Questions about a small binder for a heme-binding protein

The target is a heme-binding protein, and the sequence below may be only one domain of it. The binder is a minibinder of 68 residues. Structures and binding effects here are all computed, not measured.

Target: MSTHNDTPRPCMAIANQQLTLDQVQAAMKAMMEQAQATSETPVCMAIVDASGNMEAFAKMNNARVFTRRHAVRKAYTSAILGINSGDWGQNMSNIGQSVSENGDPMVTYEQGGVSIIKDGMILGGIGVGGIRGHNADEELAKVGLAAMGL

Starting design: GPDYTVTPETVDGVPAVVVTLPDDNDDFIVDSEMYDVEVEVDGNTLTVTAIPKDDPGNPMLVFFFDRR

A model of the two together, with the target as the first chain:
Amino acid sequence: MSTHNDTPRPCMAIANQQLTLDQVQAAMKAMMEQAQATSETPVCMAIVDASGNMEAFAKMNNARVFTRRHAVRKAYTSAILGINSGDWGQNMSNIGQSVSENGDPMVTYEQGGVSIIKDGMILGGIGVGGIRGHNADEELAKVGLAAMGL
Amino acid sequence: GPDYTVTPETVDGVPAVVVTLPDDNDDFIVDSEMYDVEVEVDGNTLTVTAIPKDDPGNPMLVFFFDRR
Repeated sequence: MSTHNDTPRPCMAIANQQLTLDQVQAAMKAMMEQAQATSETPVCMAIVDASGNMEAFAKMNNARVFTRRHAVRKAYTSAILGINSGDWGQNMSNIGQSVSENGDPMVTYEQGGVSIIKDGMILGGIGVGGIRGHNADEELAKVGLAAMGL
Repeated sequence: GPDYTVTPETVDGVPAVVVTLPDDNDDFIVDSEMYDVEVEVDGNTLTVTAIPKDDPGNPMLVFFFDRR
């Protein structure tokens, strides 16, 4: 007898393309260690999934509320749009698009967000705020991305 | 160590775990009706793990840590 099962099977590629707890933990640990070793200012970081839902968040003591909220917005922007948030901001500037006309208040044009992509699929985003220096937030987010081992 | 306060409270009629942040006005609030909440202190790092009761393989991790 055929065992054709009408129950939908989970898509193995989609199930295997979600962020794992190990990946999130590795990225957070690497970023926190690097921030503690090198940053002279308080740092915040966030990881969100492809839908923009929070997977992890970290806040240094004395980090400002602005820094915290921007780390989350950078992660969100990179996850939703599939592009690093600083690159997104540069693209919009290059075509003269006003940031004030963005209908999503969570989207930011600021550097510091990194898209998490594997095999052409967006898995989420990493966002960092609080580090002084040109693109310094984005560079720390890249440390987190590298630690995921994709 | 960290000066965070972690307190079970009822927030708007919903049981919750409230983490009070010492350096600003913000609290971090986890709905303990929908989440199991684990708290760990390791040195100067406070880790809050929010584990969805209906999806326990997908926790949310929150860290509060110090600058060295």

How does the starting design sit? Its last strand, around L61 to F65, runs beside the target's strand from E55 to M60, and the two backbones hydrogen-bond to each other. From that strand, the binder's L61 reaches the target's L21 and Q25, F63 covers M28, M32 and A58, and F65 spreads from M32 and Q36 to M60. M60 rests on the target's M54, and F64 on K59. A loop supplies charge: the binder's D23 pairs with the target's K59, and D26 with R68. Each design below changes the running best, which for now is this one.

Q: Take V to P at position 62 together with R to K at position 68. V62 lies in the last strand and only grazes the target's F57; R68, near the end of the chain, lies against Q36. Should we prioritize this pair when choosing which binders to make?

A: No, deprioritize it; predicted binding falls by a wide margin, and the running best stays. The model no longer finds a trustworthy placement on the target, so there are no new contacts to read. P lacks the backbone hydrogen that strands use for pairing, so it probably disturbs this one, though R68K changes at the same time.

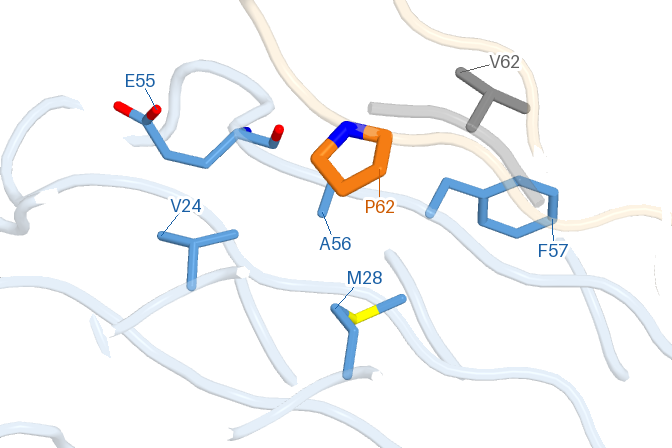
V to P at position 62, placed in the earlier pose, near the target's V24, M28, E55, A56 and F57; old side chain gray, new one orange, target residues blue. Throughout, dashed lines are the polar contacts of just the one model drawn; a bond that most other predictions lack is treated as absent in the text.

Q: Now F to Y at position 63, with D to A at position 66. F63 sits in the last strand against the target's M28, M32 and A58. D66, just after the strand, hydrogen-bonds to N61, and its backbone hydrogen-bonds to Q36. Any binding penalty?

A: None; it's a predicted bonus, and this design becomes the running best. Y63 keeps all of F63's contacts. A66 gives up the bond to N61 but keeps the backbone bond to Q36, and L61 now also touches the target's A56. These contacts don't clearly explain the gain, and the two substitutions aren't separated.

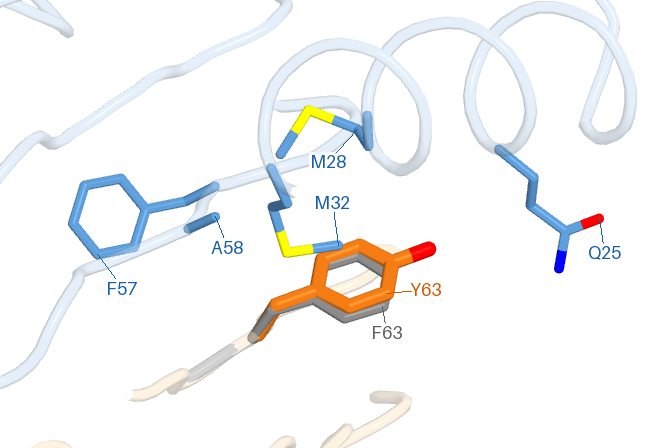
F to Y at position 63, beside the target's Q25, M28, M32, F57 and A58.

Q: Next come P to E at position 8 and F to I at position 65. P8 is in the first strand, with no lasting contact with the target. F65 is in the last strand, against the target's M32, Q36, M45, A58, K59 and M60. Does this variant represent an improvement in binding?

A: No, a large regression by prediction, so the running best is unchanged. The modelled complex loses any dependable arrangement. I is smaller than F and has no ring, but P8E arrives with it, so the blame can't be assigned.

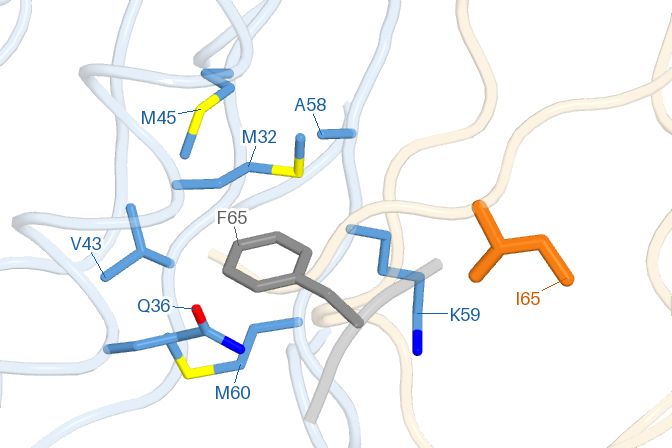
F to I at position 65, placed in the earlier pose, near the target's M32, Q36, V43, M45, A58, K59 and M60.

Q: A colleague asks for help with D to S at position 23 plus T to I at position 45. D23, in a loop, lies against the target's N61; T45, in the fifth strand, only just meets Q36. Is this a better binder than the running best?

A: No, the two are predicted to be about on par, and the running best is kept. S23 has only a faint touch on the target's N62, while I45 now rests on M32. Perhaps a greasy contact gained offsets a polar one lost.

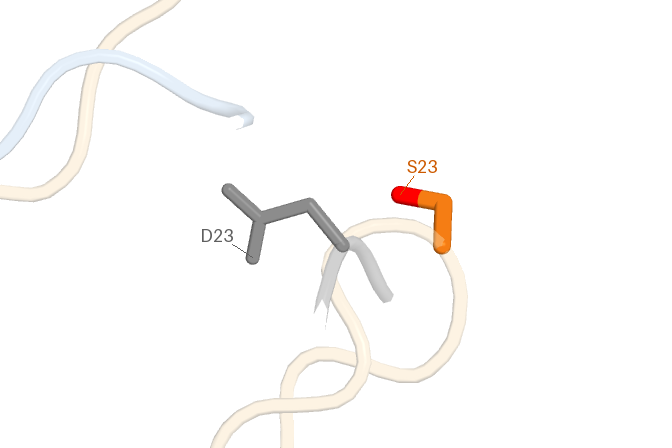
D to S at position 23, with the old binder laid onto the new pose; no target residue is close enough to be drawn.

Q: Suppose someone swaps in D to S at position 23 again, this time with R to D at position 67. D23 still leans on the target's N61, and R67, in the tail after the last strand, lies against E40 and M60. Would that be an upgrade?

A: No, a steep downgrade in the predictions; the running best stands. The model can't settle on how the two proteins fit together. S23 is tolerated beside I45 but not here, and the contacts don't say why.

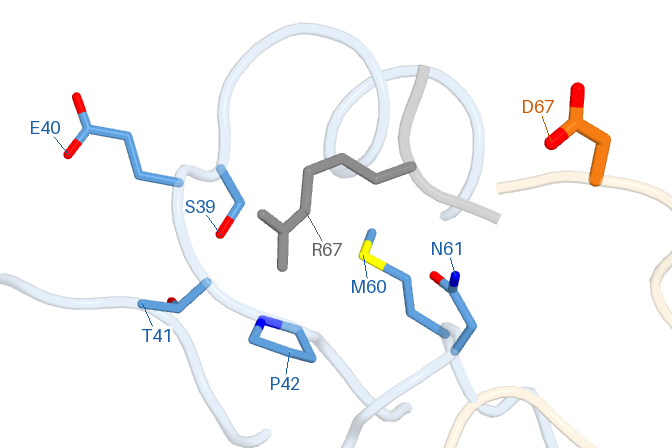
R to D at position 67, placed in the earlier pose, near the target's S39, E40, T41, P42, M60 and N61.

Q: Keep D to S at position 23, and pair it with F to M at position 65. D23 touches the target's N61, and F65 covers the patch from M32 and Q36 across to M60. Is this one to prioritize?

A: No; predicted binding drops sharply, and the running best remains. Again no reliable placement emerges. M is greasy but has no ring, so it may fill F's space less well, though S23 could share the blame.

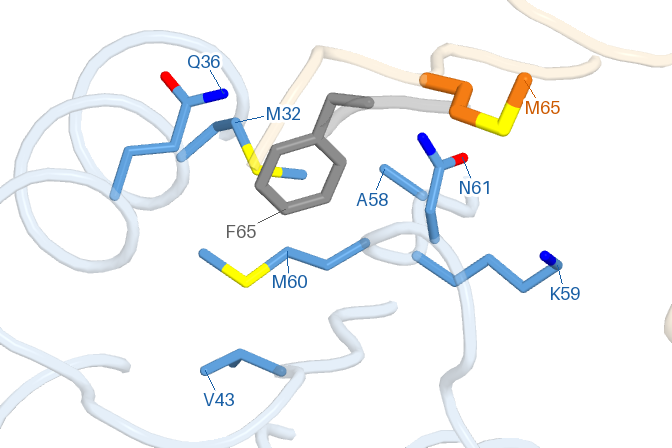
F to M at position 65, near the target's M32, Q36, V43, A58, K59, M60 and N61.

Q: What about D to Y at position 24 and F to V at position 65? D24, in the charged loop, forms a salt bridge with the target's K59. F65 holds its broad patch from M32 to M60. Is there a binding penalty?

A: Yes, a predicted penalty, and the running best isn't replaced. Y24 rests on the target's N61 instead. V65 keeps M32, Q36, M60 and the backbone pairing, but loses M45, A58 and K59. The missing charge pair at position 24 is one likely cost; V's smaller reach may be another.

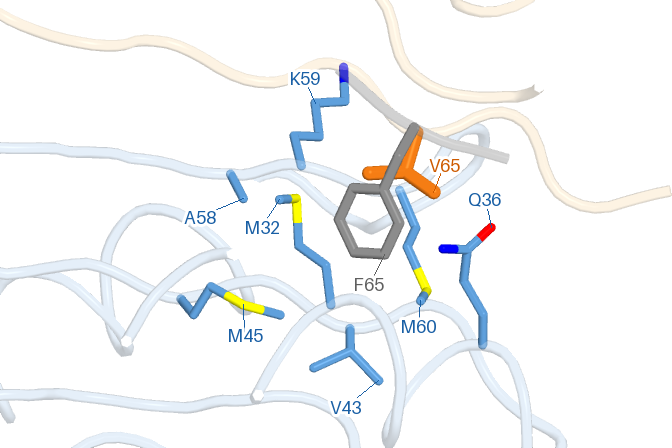
F to V at position 65, near the target's M32, Q36, V43, M45, A58, K59 and M60.

Q: Consider D to L at position 23 with R to M at position 67. Both old side chains are charged: D23 lies on the target's N61, and R67 on E40 and M60. Is this variant an improvement?

A: No, it's a large predicted regression, and the running best carries on. The model offers no placement worth trusting. Two greasy side chains in place of charged ones probably suit this polar edge poorly, but the pair can't be untangled.

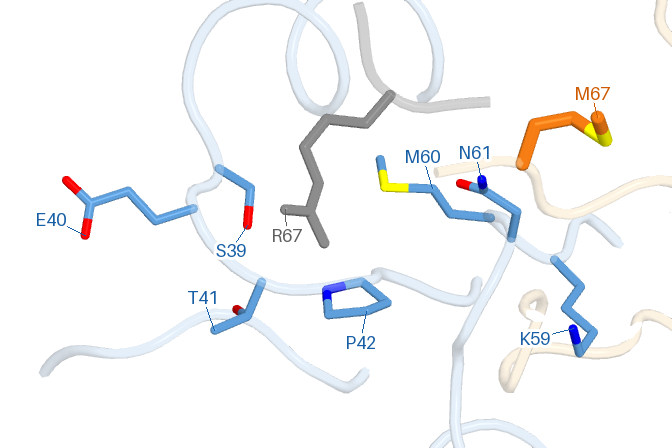
R to M at position 67, placed in the earlier pose, near the target's S39, E40, T41, P42, K59, M60 and N61.

Q: Here is one to check carefully: D to E at position 26 and L to E at position 61. D26 pairs with the target's R68. L61, in the last strand, nestles among L21, Q25 and A56. Is this a better binder than the running best?

A: No, it's predicted to be a poorer one, and the running best holds. E26 keeps the salt bridge to R68. E61 gains a hydrogen bond to the target's Q25 and still touches L21, but loses A56. A charge among greasy neighbours is a likely cost, which points toward position 61 without proving it.

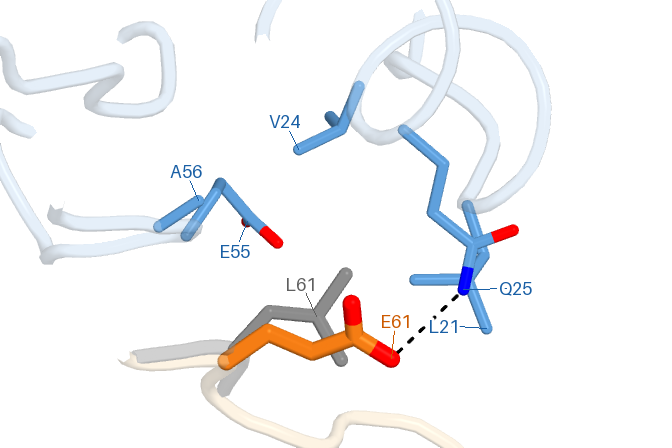
L to E at position 61, near the target's L21, V24, Q25, E55 and A56.

Q: Suppose T to I at position 45 returns, joined by F to I at position 65. T45 barely meets the target's Q36; F65 covers M32, Q36, M45, A58, K59 and M60. Is that an upgrade?

A: Yes, a predicted upgrade, and both substitutions carry forward in the new running best. I45 rests on the target's M32. I65 keeps M32, Q36, M60 and its backbone pairing. N44 gains a hydrogen bond to Q36, while A66 loses its backbone bond to the same residue. I45's greasy contact may help make up for the smaller side chain at position 65, where I fares badly beside E8.

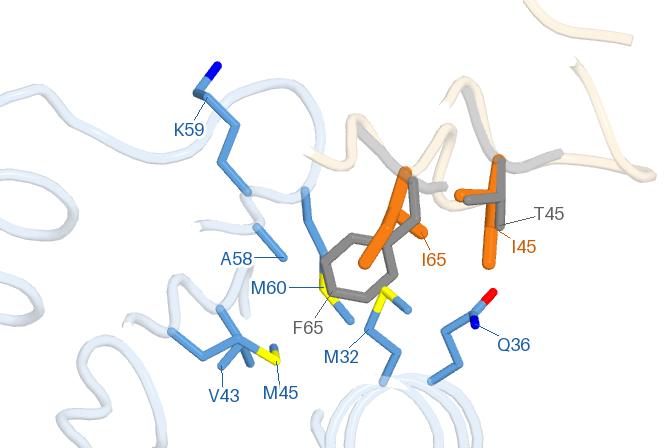
T to I at position 45 and F to I at position 65, near the target's M32, Q36, V43, M45, A58, K59 and M60.

Q: Now M to F at position 60 and F to M at position 64, both in the last strand. M60 sits on the target's M54, and F64 on K59. Should we prioritize this design?

A: No, set it aside; predicted binding is far weaker, and the running best stays. The binder shifts on the target. F60 finds no lasting contact, M64 only skims K59, and D24 loses its hydrogen bond to the backbone of the target's N62, though D26 now touches K59. Why the binder moves isn't clear from the contacts.

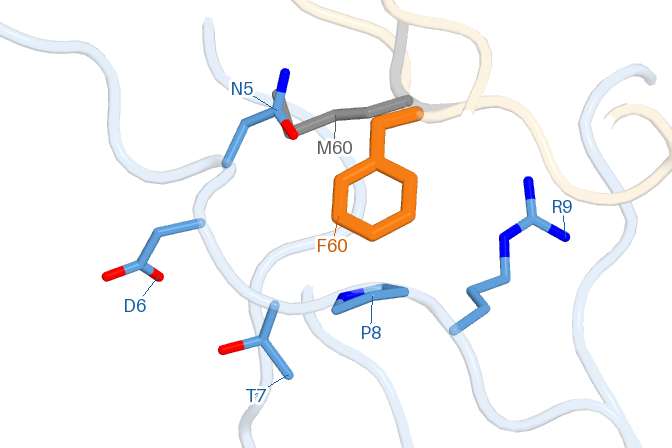
M to F at position 60, with the old binder laid onto the new pose, near the target's N5, D6, T7, P8 and R9.

Q: Try F to Y at position 64 with R to D at position 67. F64 lies on the target's K59. R67 touches P42 and M60, and its backbone hydrogen-bonds to N61. Any penalty here?

A: None; the prediction shows a bonus, and this design becomes the running best. Y64 covers the target's K59 and N61 and hydrogen-bonds to N61. D67 also contacts and hydrogen-bonds to N61, and R68 gains a bond to Q36. D24 loses its contacts with N61 and N62. The polar groups on Y and D probably suit N61, though neither substitution is tested alone.

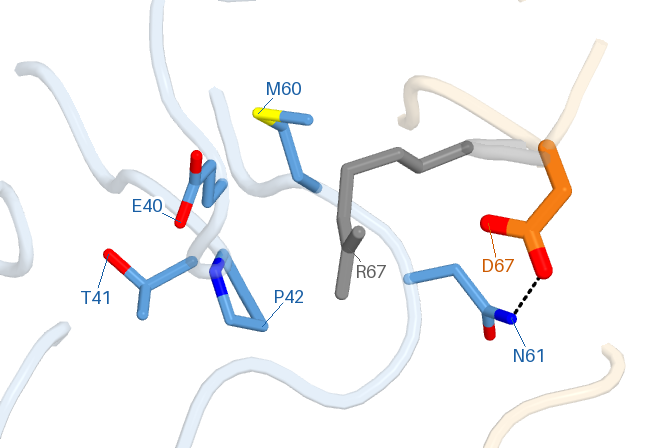
R to D at position 67, near the target's E40, T41, P42, M60 and N61.

Q: Look at the charged loop again, with L to A at position 21 and D to I at position 26. L21 has only a light touch on the target's K59, while D26 now forms a salt bridge with that same K59. Does this represent an improvement?

A: No, a severe regression by prediction; the running best is kept. The complex can't be placed with any assurance. I carries no charge to pair with K59, which likely hurts, though A21 may add to it.

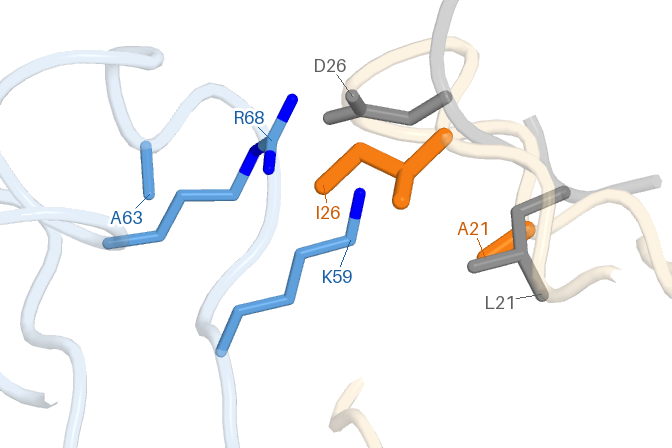
L to A at position 21 and D to I at position 26, placed in the earlier pose, near the target's K59, A63 and R68.

Q: Another to check: L to Q at position 21 and I to K at position 45. L21 is at the margin of the target's K59, and I45 rests on M32. Is this the better binder?

A: No, it's predicted to be much the poorer one, and the running best stands. The model is unsure where the binder belongs. K places a charge where a greasy side chain meets M32, a probable mismatch, but Q21 changes too.

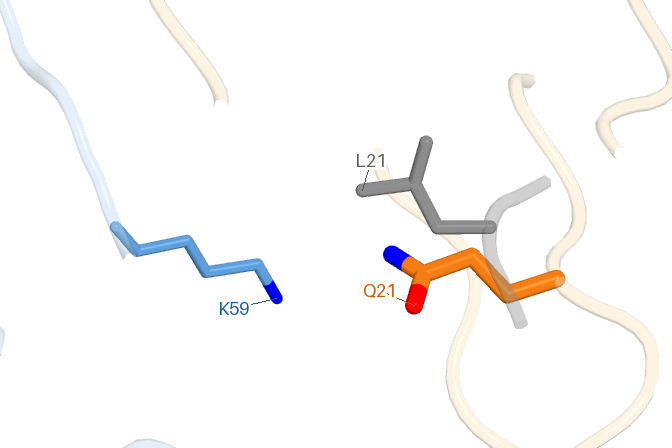
L to Q at position 21, placed in the earlier pose, near the target's K59.

Q: Suppose someone swaps in L to K at position 21 and M to F at position 60. L21 scarcely meets the target's K59; M60 sits on M54. Upgrade or not?

A: A downgrade, the predictions say, and the running best remains. F60 reaches the target's M54, E55 and A56, but K21 has no lasting contact, and R68 loses its hydrogen bond to Q36. K21 brings positive charge toward K59, which may repel it; the added contacts at position 60 don't make up the difference.

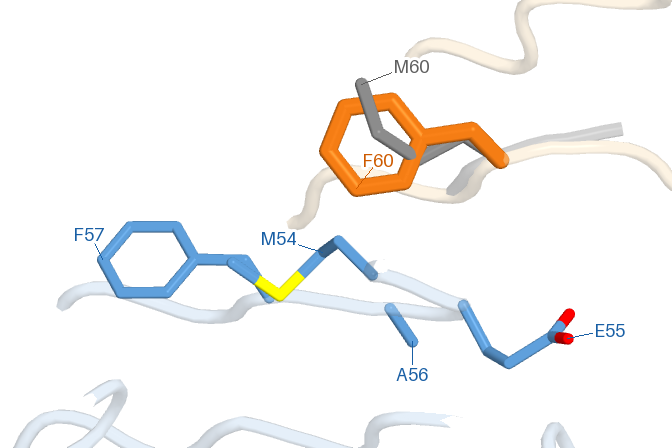
M to F at position 60, near the target's M54, E55, A56 and F57.

Q: What of D to L at position 23 with Y to F at position 63? D23 makes a salt bridge with the target's K59, touches N61 and hydrogen-bonds to the backbone of N62. Y63 covers M28, M32 and A58. Is this worth prioritizing?

A: No; predicted binding falls a long way, and the running best isn't displaced. No believable arrangement survives. L can't replace D's charge opposite K59, a likely part of the loss, while the share due to F63 is unknown.

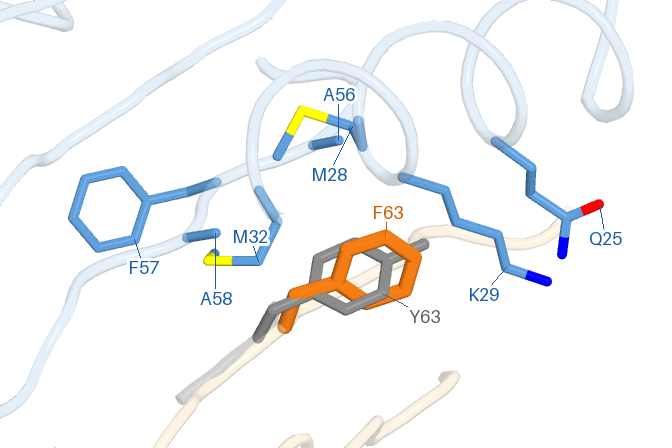
Y to F at position 63, near the target's Q25, M28, K29, M32, A56, F57 and A58.

Q: Take Y to F at position 63 once more, now with M to S at position 60. M60 lies on the target's M54, and Y63 on M28, M32 and A58. Does this carry a penalty?

A: Yes, a heavy one in the predictions, so the running best stays. The binder shifts: F63 now meets the target's M54 and F57, and S60 only brushes E55. I45 leaves M32, and L61 leaves L21. S is small and polar, so it probably makes a poor partner for M54, though F63 changes as well.

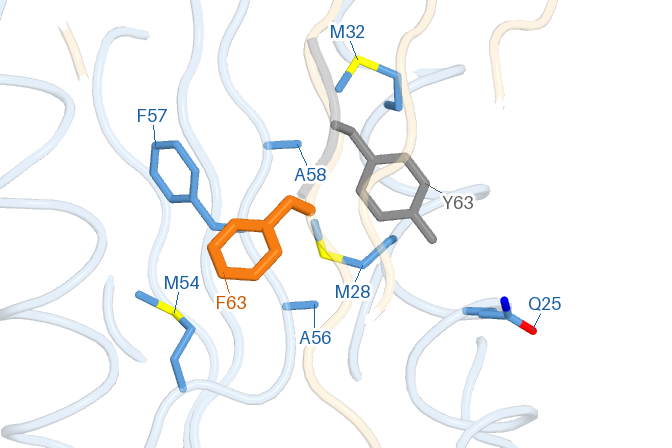
Y to F at position 63, near the target's Q25, M28, M32, M54, A56, F57 and A58.

Q: Then Y to L at position 63 with R to P at position 68. Y63 fills the space by the target's M28, M32 and A58; R68 touches Q36 and hydrogen-bonds to it. Is this an improvement?

A: No, a marked regression by prediction, and the running best holds. The model has no clear idea of how the pair would dock. L is greasy but lacks Y's ring and polar group, a possible cause, while P68 also gives up R's side-chain bond.

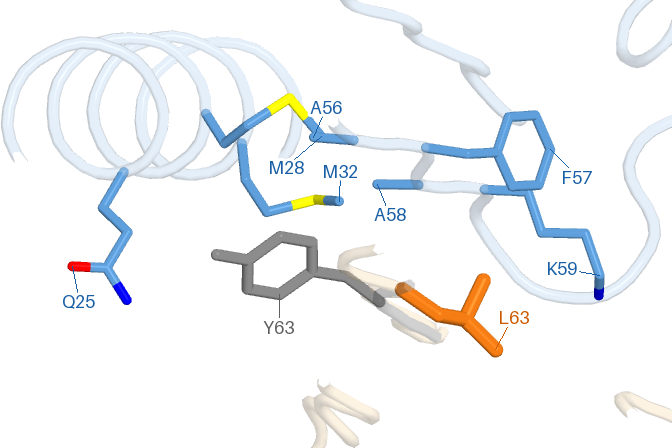
Y to L at position 63, near the target's Q25, M28, M32, A56, F57, A58 and K59.

Q: Finally for the charged side, D to R at position 26 and Y to E at position 64. D26 pairs with the target's K59; Y64 covers K59 and N61 and hydrogen-bonds to N61. Is this a better binder than the running best?

A: No, it's predicted to be far poorer, and the running best is unchanged. Nothing steady remains of the modelled interface. R26 sets positive charge against the target's positive K59, so repulsion is a likely factor, but E64 could matter too.

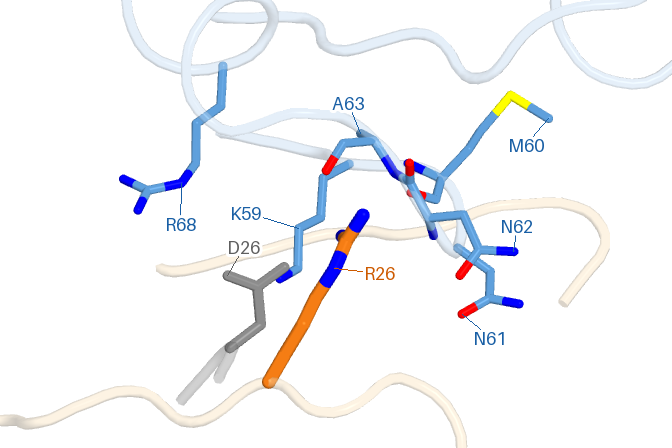
D to R at position 26, placed in the earlier pose, near the target's K59, M60, N61, N62, A63 and R68.

So the overall best is the design that adds F64Y and R67D to the earlier gains. Against the start it carries Y63, A66, I45, I65, Y64 and D67, and it is predicted to bind far better.

Final design: GPDYTVTPETVDGVPAVVVTLPDDNDDFIVDSEMYDVEVEVDGNILTVTAIPKDDPGNPMLVYYIADR

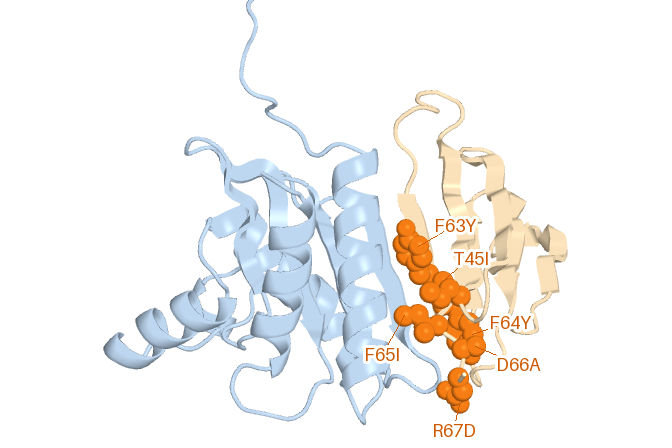
The whole final complex, target pale blue and binder pale orange, with the side chains that differ from the start shown as orange spheres.

What does this target want from a binder? Mostly a strand beside its own strand from E55 to M60, with side chains matched to what each one faces. At position 63 the predictions favor an aromatic, Y best of all, over the target's M28, M32 and A58; going back to F or on to L fares badly, though always with a partner. At position 61 they favor a greasy L near L21. At position 60 they favor M on M54, since F and S both come with losses.

Position 65 depends on its company. I works beside I45 but not beside E8, and V and M do poorly with the partners they are given. At position 45, I on the target's M32 looks useful, and K does not.

Around K59 and N61, the predictions favor negative and polar groups: D at 23 and 26, Y at 64, D at 67. S at 23 is tolerated once and fails twice, and D67 gains only alongside Y64, so these positions seem to lean on one another. Avoid greasy or positive side chains facing K59, and avoid P within the pairing strand. Nearly every substitution here comes in a pair, so testing them singly is the natural next question.